The target was a bacterial YdhG-like domain-containing protein.

Target sequence: MLPTDSTWKGIRRLRRRPGRYEIDEIDQSTTSTRAASVRSDATSVAEYLDELPDDRRGDLEAVRASILAAIPSGVVETLNWGMISCEIPLERYPDTYNSQPLLFAELANQKRHMAVYLHCIYADPTIRQDFENEYAASGKPMDIGKSCVRFTRLERLPLDAIERAVRRMSVEEYIAAYEASRRRS

Starting minibinder: MSEEIRQKVIEETRRLLREPGYQDGSVVAVAHAVTRKFGLSQSLYDDVIETVEETMDEYEASQ

Modelled complex:
Amino acid sequence: MLPTDSTWKGIRRLRRRPGRYEIDEIDQSTTSTRAASVRSDATSVAEYLDELPDDRRGDLEAVRASILAAIPSGVVETLNWGMISCEIPLERYPDTYNSQPLLFAELANQKRHMAVYLHCIYADPTIRQDFENEYAASGKPMDIGKSCVRFTRLERLPLDAIERAVRRMSVEEYIAAYEASRRRS
Amino acid sequence: MSEEIRQKVIEETRRLLREPGYQDGSVVAVAHAVTRKFGLSQSLYDDVIETVEETMDEYEASQ
């Protein structure tokens, strides 16, 4: 297969990109990327968000903004695990059980919902309990899984309660909670 | 996702949860490890995440 000249692909970027991220040509790729919704091939947060449907993108951007406003210095945002990940870099704390950065919080688009993973809150029983009490008092639907809150629309998420709870956890406290958890196991 | 694959996901999740220090609660880290171990297609990832989460919840409840 060698289309003549150069051939390379990008070529197809031809005339002009199809307007939205809709990927005409690219998507002709049949490659059905349709579904890698939980685990994206994106290499940056901006690219990840640009791949999303407009409604999901807006909702995740709002949650992302609140999380970024709340995380302490020393936590960095990146794209990891196929999702937006706020983590403590290995340069700051290398001694994790899987030799990967310690996860502080994560945000993902998933097939039936979106999810925000709140590892920092669920590492401290007092912060967790206060957060869940505040969540229950908000009257919003509680769809809580393992260290995460699932939501289908931003309006169903008590974002201010999330932000307040995340602000209570420092990098040093989270690392200490992590180390204490490992010693008791 | 076939039932055979689902059982592999469940069993590997339980195995990982029994390792010291694996109790950080990260569904994502476990799902990634399971997916890599069995070479699972990315098209299954949502199903893997759901299965891992259910398995972790059941494991925690049994402790």

All structures and binding effects here were computed, not measured.

The first candidate combined D24N, H32Y, E50M and E53D, which, per the model, probably enhanced recognition of the target. On binder helix 2, His32 had rested against the target's Trp81, and in a shifted pose the larger Tyr32 reached Trp8 too. On helix 3, Met50 traded a salt bridge with target Arg112 for packing against His113 and Arg150, while Asp53 kept glutamate's bonds to target Arg150 and the Lys146 backbone. The binder's loop residue Asn24 picked up target Ser181 and Ser185. No single edit could take the credit, and all four entered the baseline.

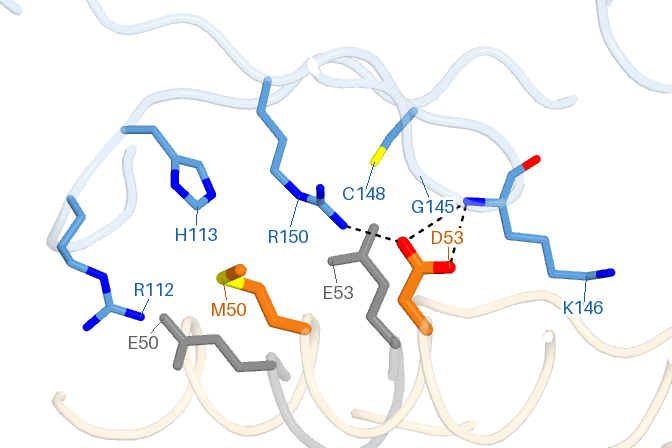
E53D and E50M near target Arg112, His113, Lys146 and Arg150, with old side chains gray, new ones orange and target residues blue. Throughout, dashed lines are the polar contacts of just the one model drawn; only those that persist from model to model count as bonds in the text.

When introduced into this baseline, G21S and Y45H were predicted to impair binding. The binder's Tyr45 had hydrogen-bonded to the backbone of target Trp81, and its loop residue Gly21 had only grazed target Tyr97. The candidate could not be placed reliably, so the cause stayed uncertain, though histidine may have been too short to fill in for tyrosine. Both edits were dropped.

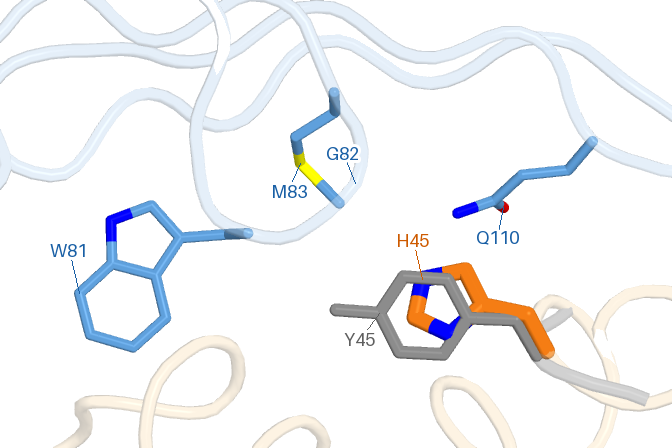
Y45H overlaid on the baseline pose, beside target Trp81, Gly82, Met83 and Gln110.

Given A31L and Y45F, predicted binding rose sharply. The binder took up a different pose, in which Leu31 met target Trp81 where alanine had made no lasting contact. Binder position 45 gave up its hydroxyl and hydrogen bond, and the ring settled against target Trp81, Met83, Ala108 and Gln110. Together the edits probably buried more of this largely nonpolar patch. This candidate became the baseline.

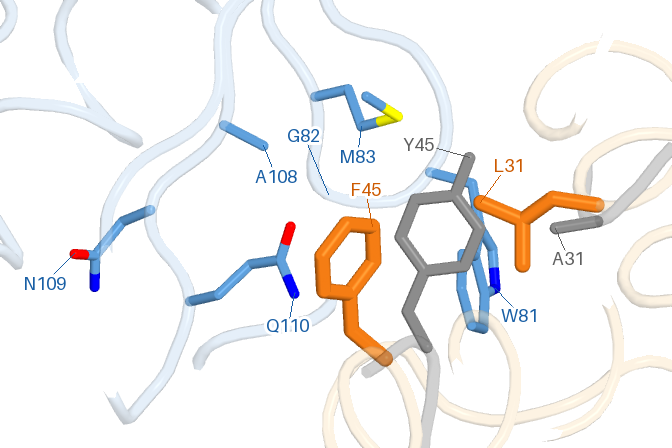
Y45F and A31L with target Trp81, Met83, Ala108 and Gln110.

With V28I and L44V introduced, modelled affinity fell steeply. The binder's Val28 had nestled among target Met83, Leu103, Glu106, Tyr117 and His119, whereas its loop residue Leu44 only brushed target Trp81. An extra carbon may have overfilled the snug site at 28, but there was no dependable structure to confirm that or to clear L44V. The baseline stood.

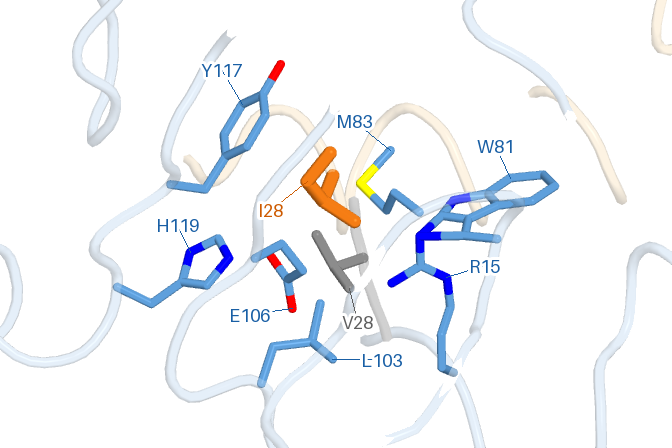
V28I among target Met83, Leu103, Glu106, Tyr117 and His119.

If Y32L and F45T were introduced, the model predicted, binding would weaken greatly. The binder's Tyr32 had lain against target Asn80, Trp81, Met83 and Leu103 and hydrogen-bonded to Ser85; leucine kept only Asn80 and Leu103. At binder position 45, the small, polar threonine touched just target Trp81. Removing both rings probably left much of the patch uncovered, and neither edit was kept.

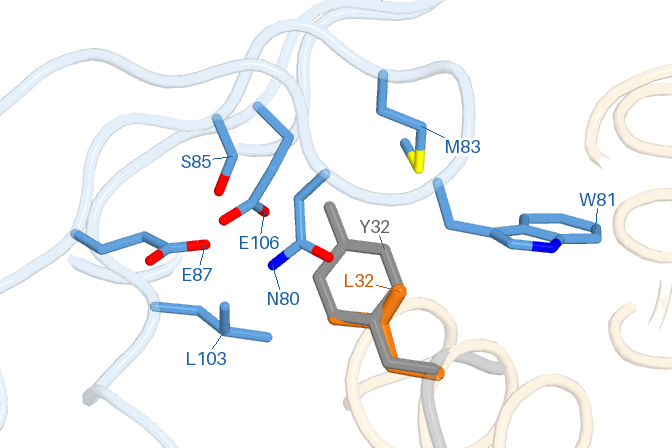
Y32L beside target Asn80, Trp81, Met83, Ser85 and Leu103.

What Y32H and D57S did, basically, was cut predicted binding severely. Of tyrosine's partners, the binder's His32 retained only target Trp81. On helix 3, neutral Ser57 could not replace aspartate's salt bridge to target Lys146. The pose shifted, and binder Leu40 and Gln42 lost hydrogen bonds to target Trp81 and Gly82. New packing along helix 3 apparently did not compensate, and the candidate was discarded.

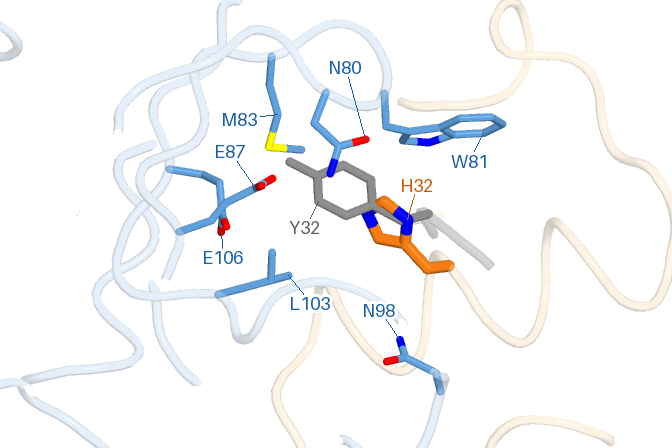
Y32H with target Asn80, Trp81, Met83 and Leu103.

Per the model, Y22L and R36L probably impaired recognition by a wide margin. The binder's loop residue Tyr22 had leaned on target Tyr97, but leucine went to target Tyr178 and Ser181 instead. On helix 2, Leu36 lost arginine's contact with target Gln100, and in the shifted pose binder Tyr32 no longer bonded to target Ser85. The original residues may have helped hold the binder in register, and both stayed.

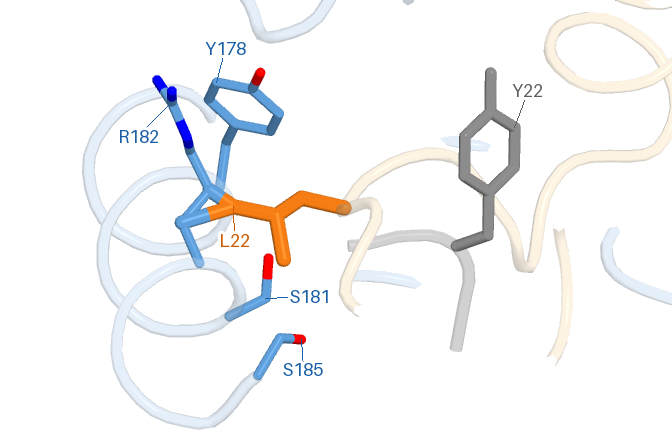
Y22L near target Tyr178, Ser181, Arg182 and Ser185.

When introduced together, Q23A, M50E and D53E improved computed binding. The latter two restored the starting glutamates on helix 3. Binder Met50 had no steady partner in the baseline pose, while Glu50 regained the salt bridge to target Arg112. Binder Glu53, however, gave up aspartate's bridges to target Lys146 and Arg150, and loop position 23 made no lasting contact either way. The gain may have come partly from a shift that linked binder Tyr22 to target Asn98 and binder Glu60 to target Lys146. All three edits joined the baseline.

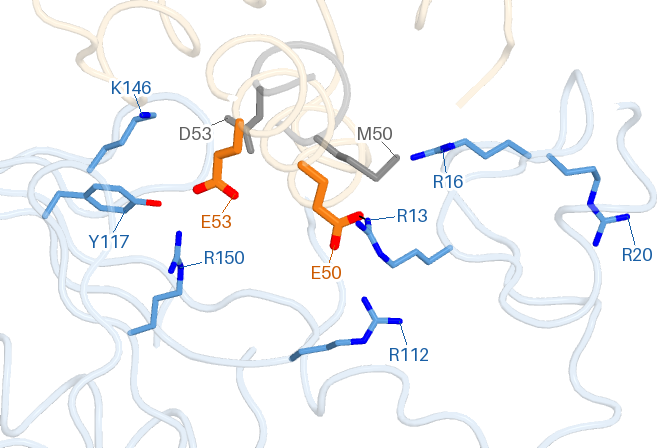
D53E and M50E with target Arg112, Tyr117, Lys146 and Arg150.

Given Y32L, D46N, I49V and E54Y, expected binding dropped. The binder's Leu32 lost contact with target Trp81 and could not make tyrosine's hydrogen bonds to Ser85 and the Asn80 backbone. On helix 3, the shorter Val49 scarcely reached target Gln110, Asn46 preserved aspartate's contacts, and position 54 remained unengaged. The losses at 32 and 49 seemed the likeliest causes, and the baseline was unchanged.

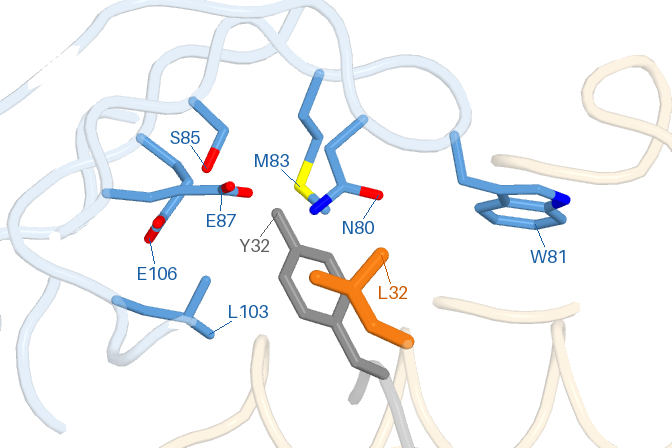
Y32L alongside target Asn80, Trp81, Ser85 and Leu103.

With I5K, L31F and S41D introduced, predicted affinity fell a long way. On helix 1, charged Lys5 lost isoleucine's packing against target Tyr21. The binder's bulkier Phe31 met target Met83 instead of Trp81, and its loop residue Asp41 merely skimmed target Arg34. Binder Leu40 and Gln42 also lost hydrogen bonds to target Trp81 and Gly82, suggesting that the loop had been dislodged. None of the edits was retained.

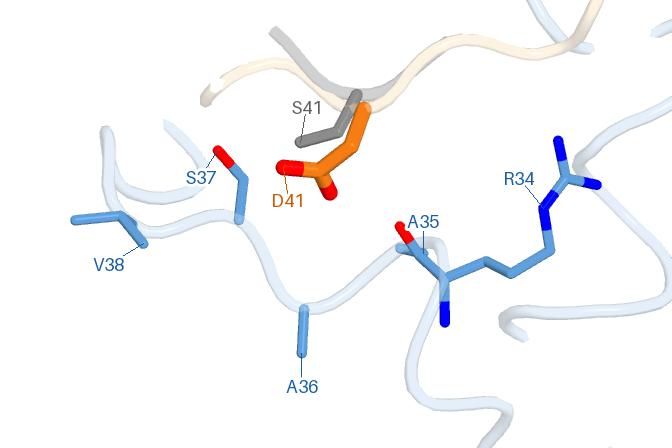
S41D beside the target stretch from Arg34 to Val38.

If the loop before helix 3 carried S43W and L44M, binding was expected to weaken considerably. Unlike serine, binder Trp43 found partners in target Leu14 and Ile26, while binder Met44 lost leucine's contact with target Tyr21. As the pose moved, binder Leu31 came off target Trp81 and binder Tyr32 off target Asn80. New peripheral packing seemingly came at the expense of the center, so the baseline stayed.

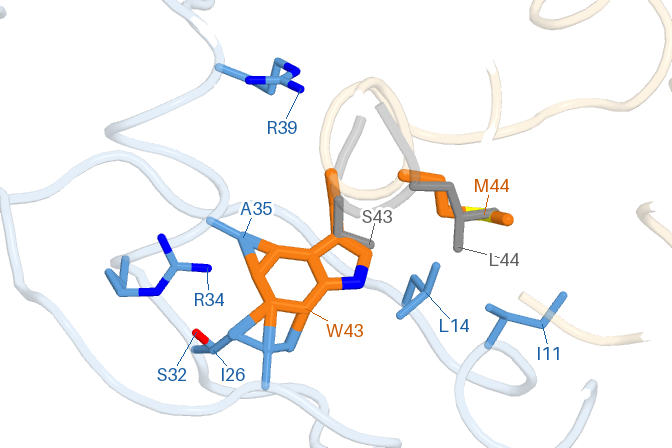
S43W and L44M near target Ile11, Leu14, Ile26 and Arg34.

What P20F, S41L and F45Y did was greatly reduce modelled binding. The binder's new loop residues Phe20 and Leu41 reached target Tyr97 and Glu25, respectively. But its Tyr45 only grazed target Gln110, where phenylalanine had covered that residue plus Trp81, Gly82, Met83 and Ala108. A hydroxyl may have been hard to bury there, although the loop edits could also have displaced the binder. The candidate was set aside.

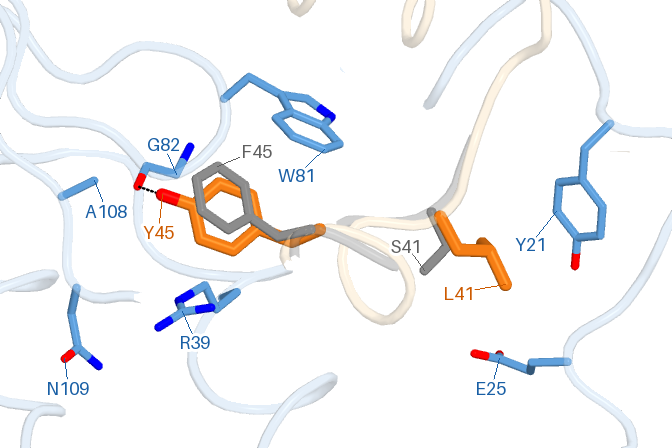
F45Y and S41L with target Glu25, Trp81, Gly82 and Ala108.

According to the model, A29E and L44I probably left recognition far poorer. On helix 2, Glu29 pressed against target Leu103, which alanine had hardly touched, placing a charge beside a nonpolar side chain. Binder Ile44 lost target Tyr21. The shift gave helix 3 new bonds to target Arg112, but parted binder Val28 from target Glu106 and binder Leu31 from target Trp81. Helix 2 may have been crowded out of position, and neither edit carried forward.

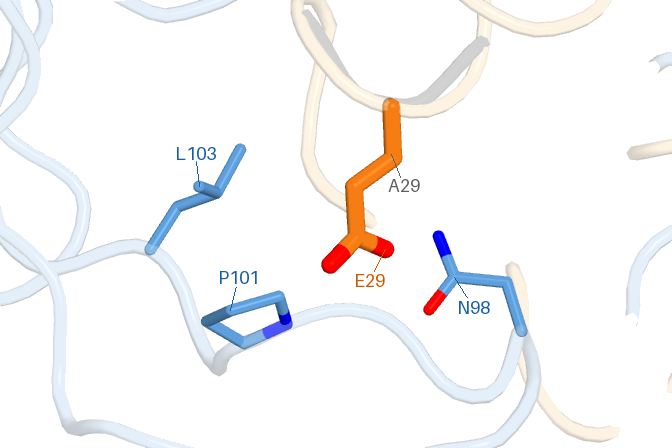
A29E beside target Asn98, Pro101 and Leu103.

When introduced into the baseline, R6I and E60D severely impaired predicted binding. Arg6 on helix 1 had no regular target partner, while Glu60 on helix 3 had paired with target Lys146. A shorter acid might have missed that lysine, but the model gave no trustworthy placement, so contacts could not explain so large a loss. The edits were dropped.

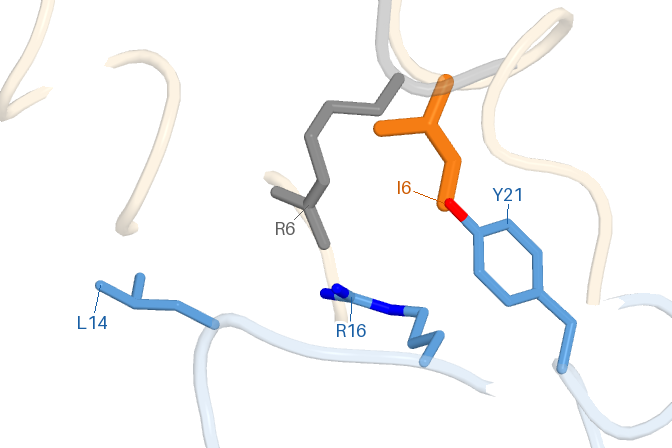
R6I overlaid on the baseline pose, near target Leu14, Arg16 and Tyr21.

Given Y32F and F45Y, computed binding dropped sharply. These edits effectively moved a hydroxyl from one binder ring to the other. Phe32 kept tyrosine's packing but lost the hydrogen bonds to target Asn80 and Ser85. Binder Tyr45 held target Trp81 and Gly82 but lost Met83, Ala108 and Gln110. This suggested that a hydroxyl suited the first site and not the second, though neither edit was tested alone. The baseline held.

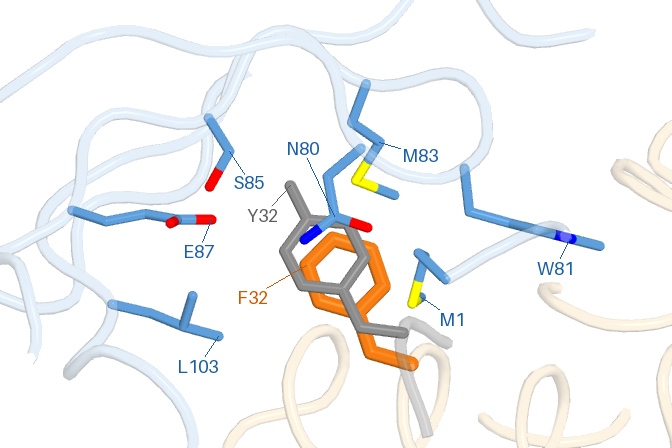
Y32F with target Asn80, Trp81, Met83 and Ser85.

With T35A and F38L introduced on helix 2, predicted affinity rose. Binder Ala35 touched target Trp81 as threonine had, and position 38 made no steady contact before or after. The pose adjusted, bringing binder Leu40 against target Trp81, while binder Glu50 lost its bridge to target Arg112. The smaller side chains may have let the binder close more tightly around the tryptophan. Both edits were kept.

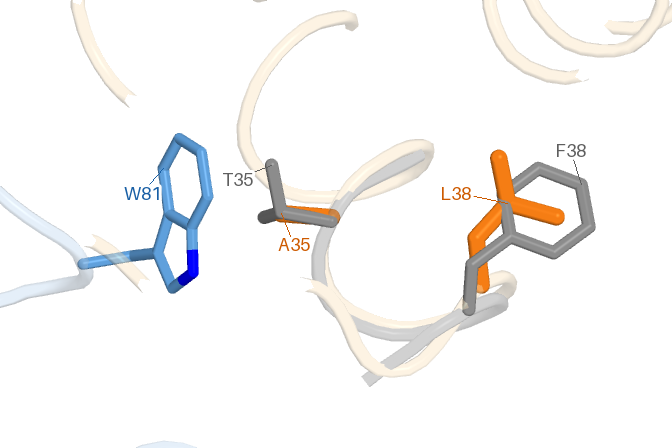
T35A and F38L with target Trp81.

That candidate was the best overall, predicted to bind far better than the start. It carried Q23A, D24N, A31L, Y45F, H32Y, T35A and F38L.

Final sequence: MSEEIRQKVIEETRRLLREPGYANGSVVAVLYAVARKLGLSQSLFDDVIETVEETMDEYEASQ

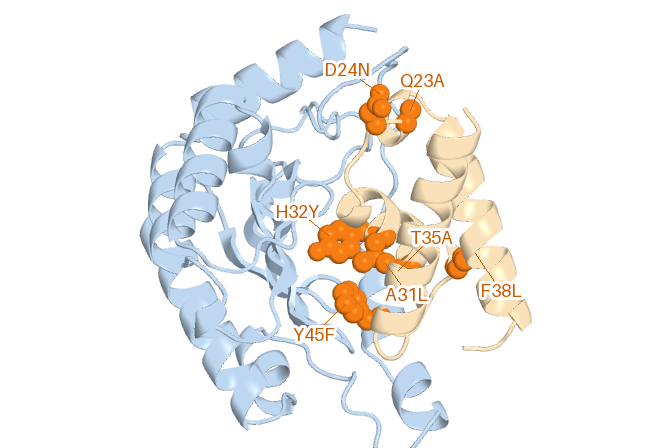
The final complex, with the target pale blue, the binder pale orange and side chains that differ from the start as orange spheres.

The predictions favored a binder that surrounded the target's Trp81 with nonpolar side chains, here Leu31, Ala35, Leu40 and Val48, plus two distinct rings. At binder position 32 they preferred tyrosine, which both packed and hydrogen-bonded to target Asn80 and Ser85. At 45 they preferred phenylalanine, spanning target Trp81, Met83 and Ala108. A compact valine at 28 fitted the site lined by target Leu103, Tyr117 and His119.

Around that core, the favored binder set Tyr22 against target Tyr97 and Asn98, and Arg36 against target Gln100. Its Gln42 and Asp46 hydrogen-bonded to the target backbone, and its acids at 57 and 60 paired with target Lys146.

Because edits always came in groups, the warnings were inferences. The predictions argued against removing either ring or swapping the two, adding bulk at binder positions 28, 29 or 31, weakening the acidic pair, and placing large hydrophobic residues in the loops, where new outlying contacts came with a looser hold on the Trp81 patch.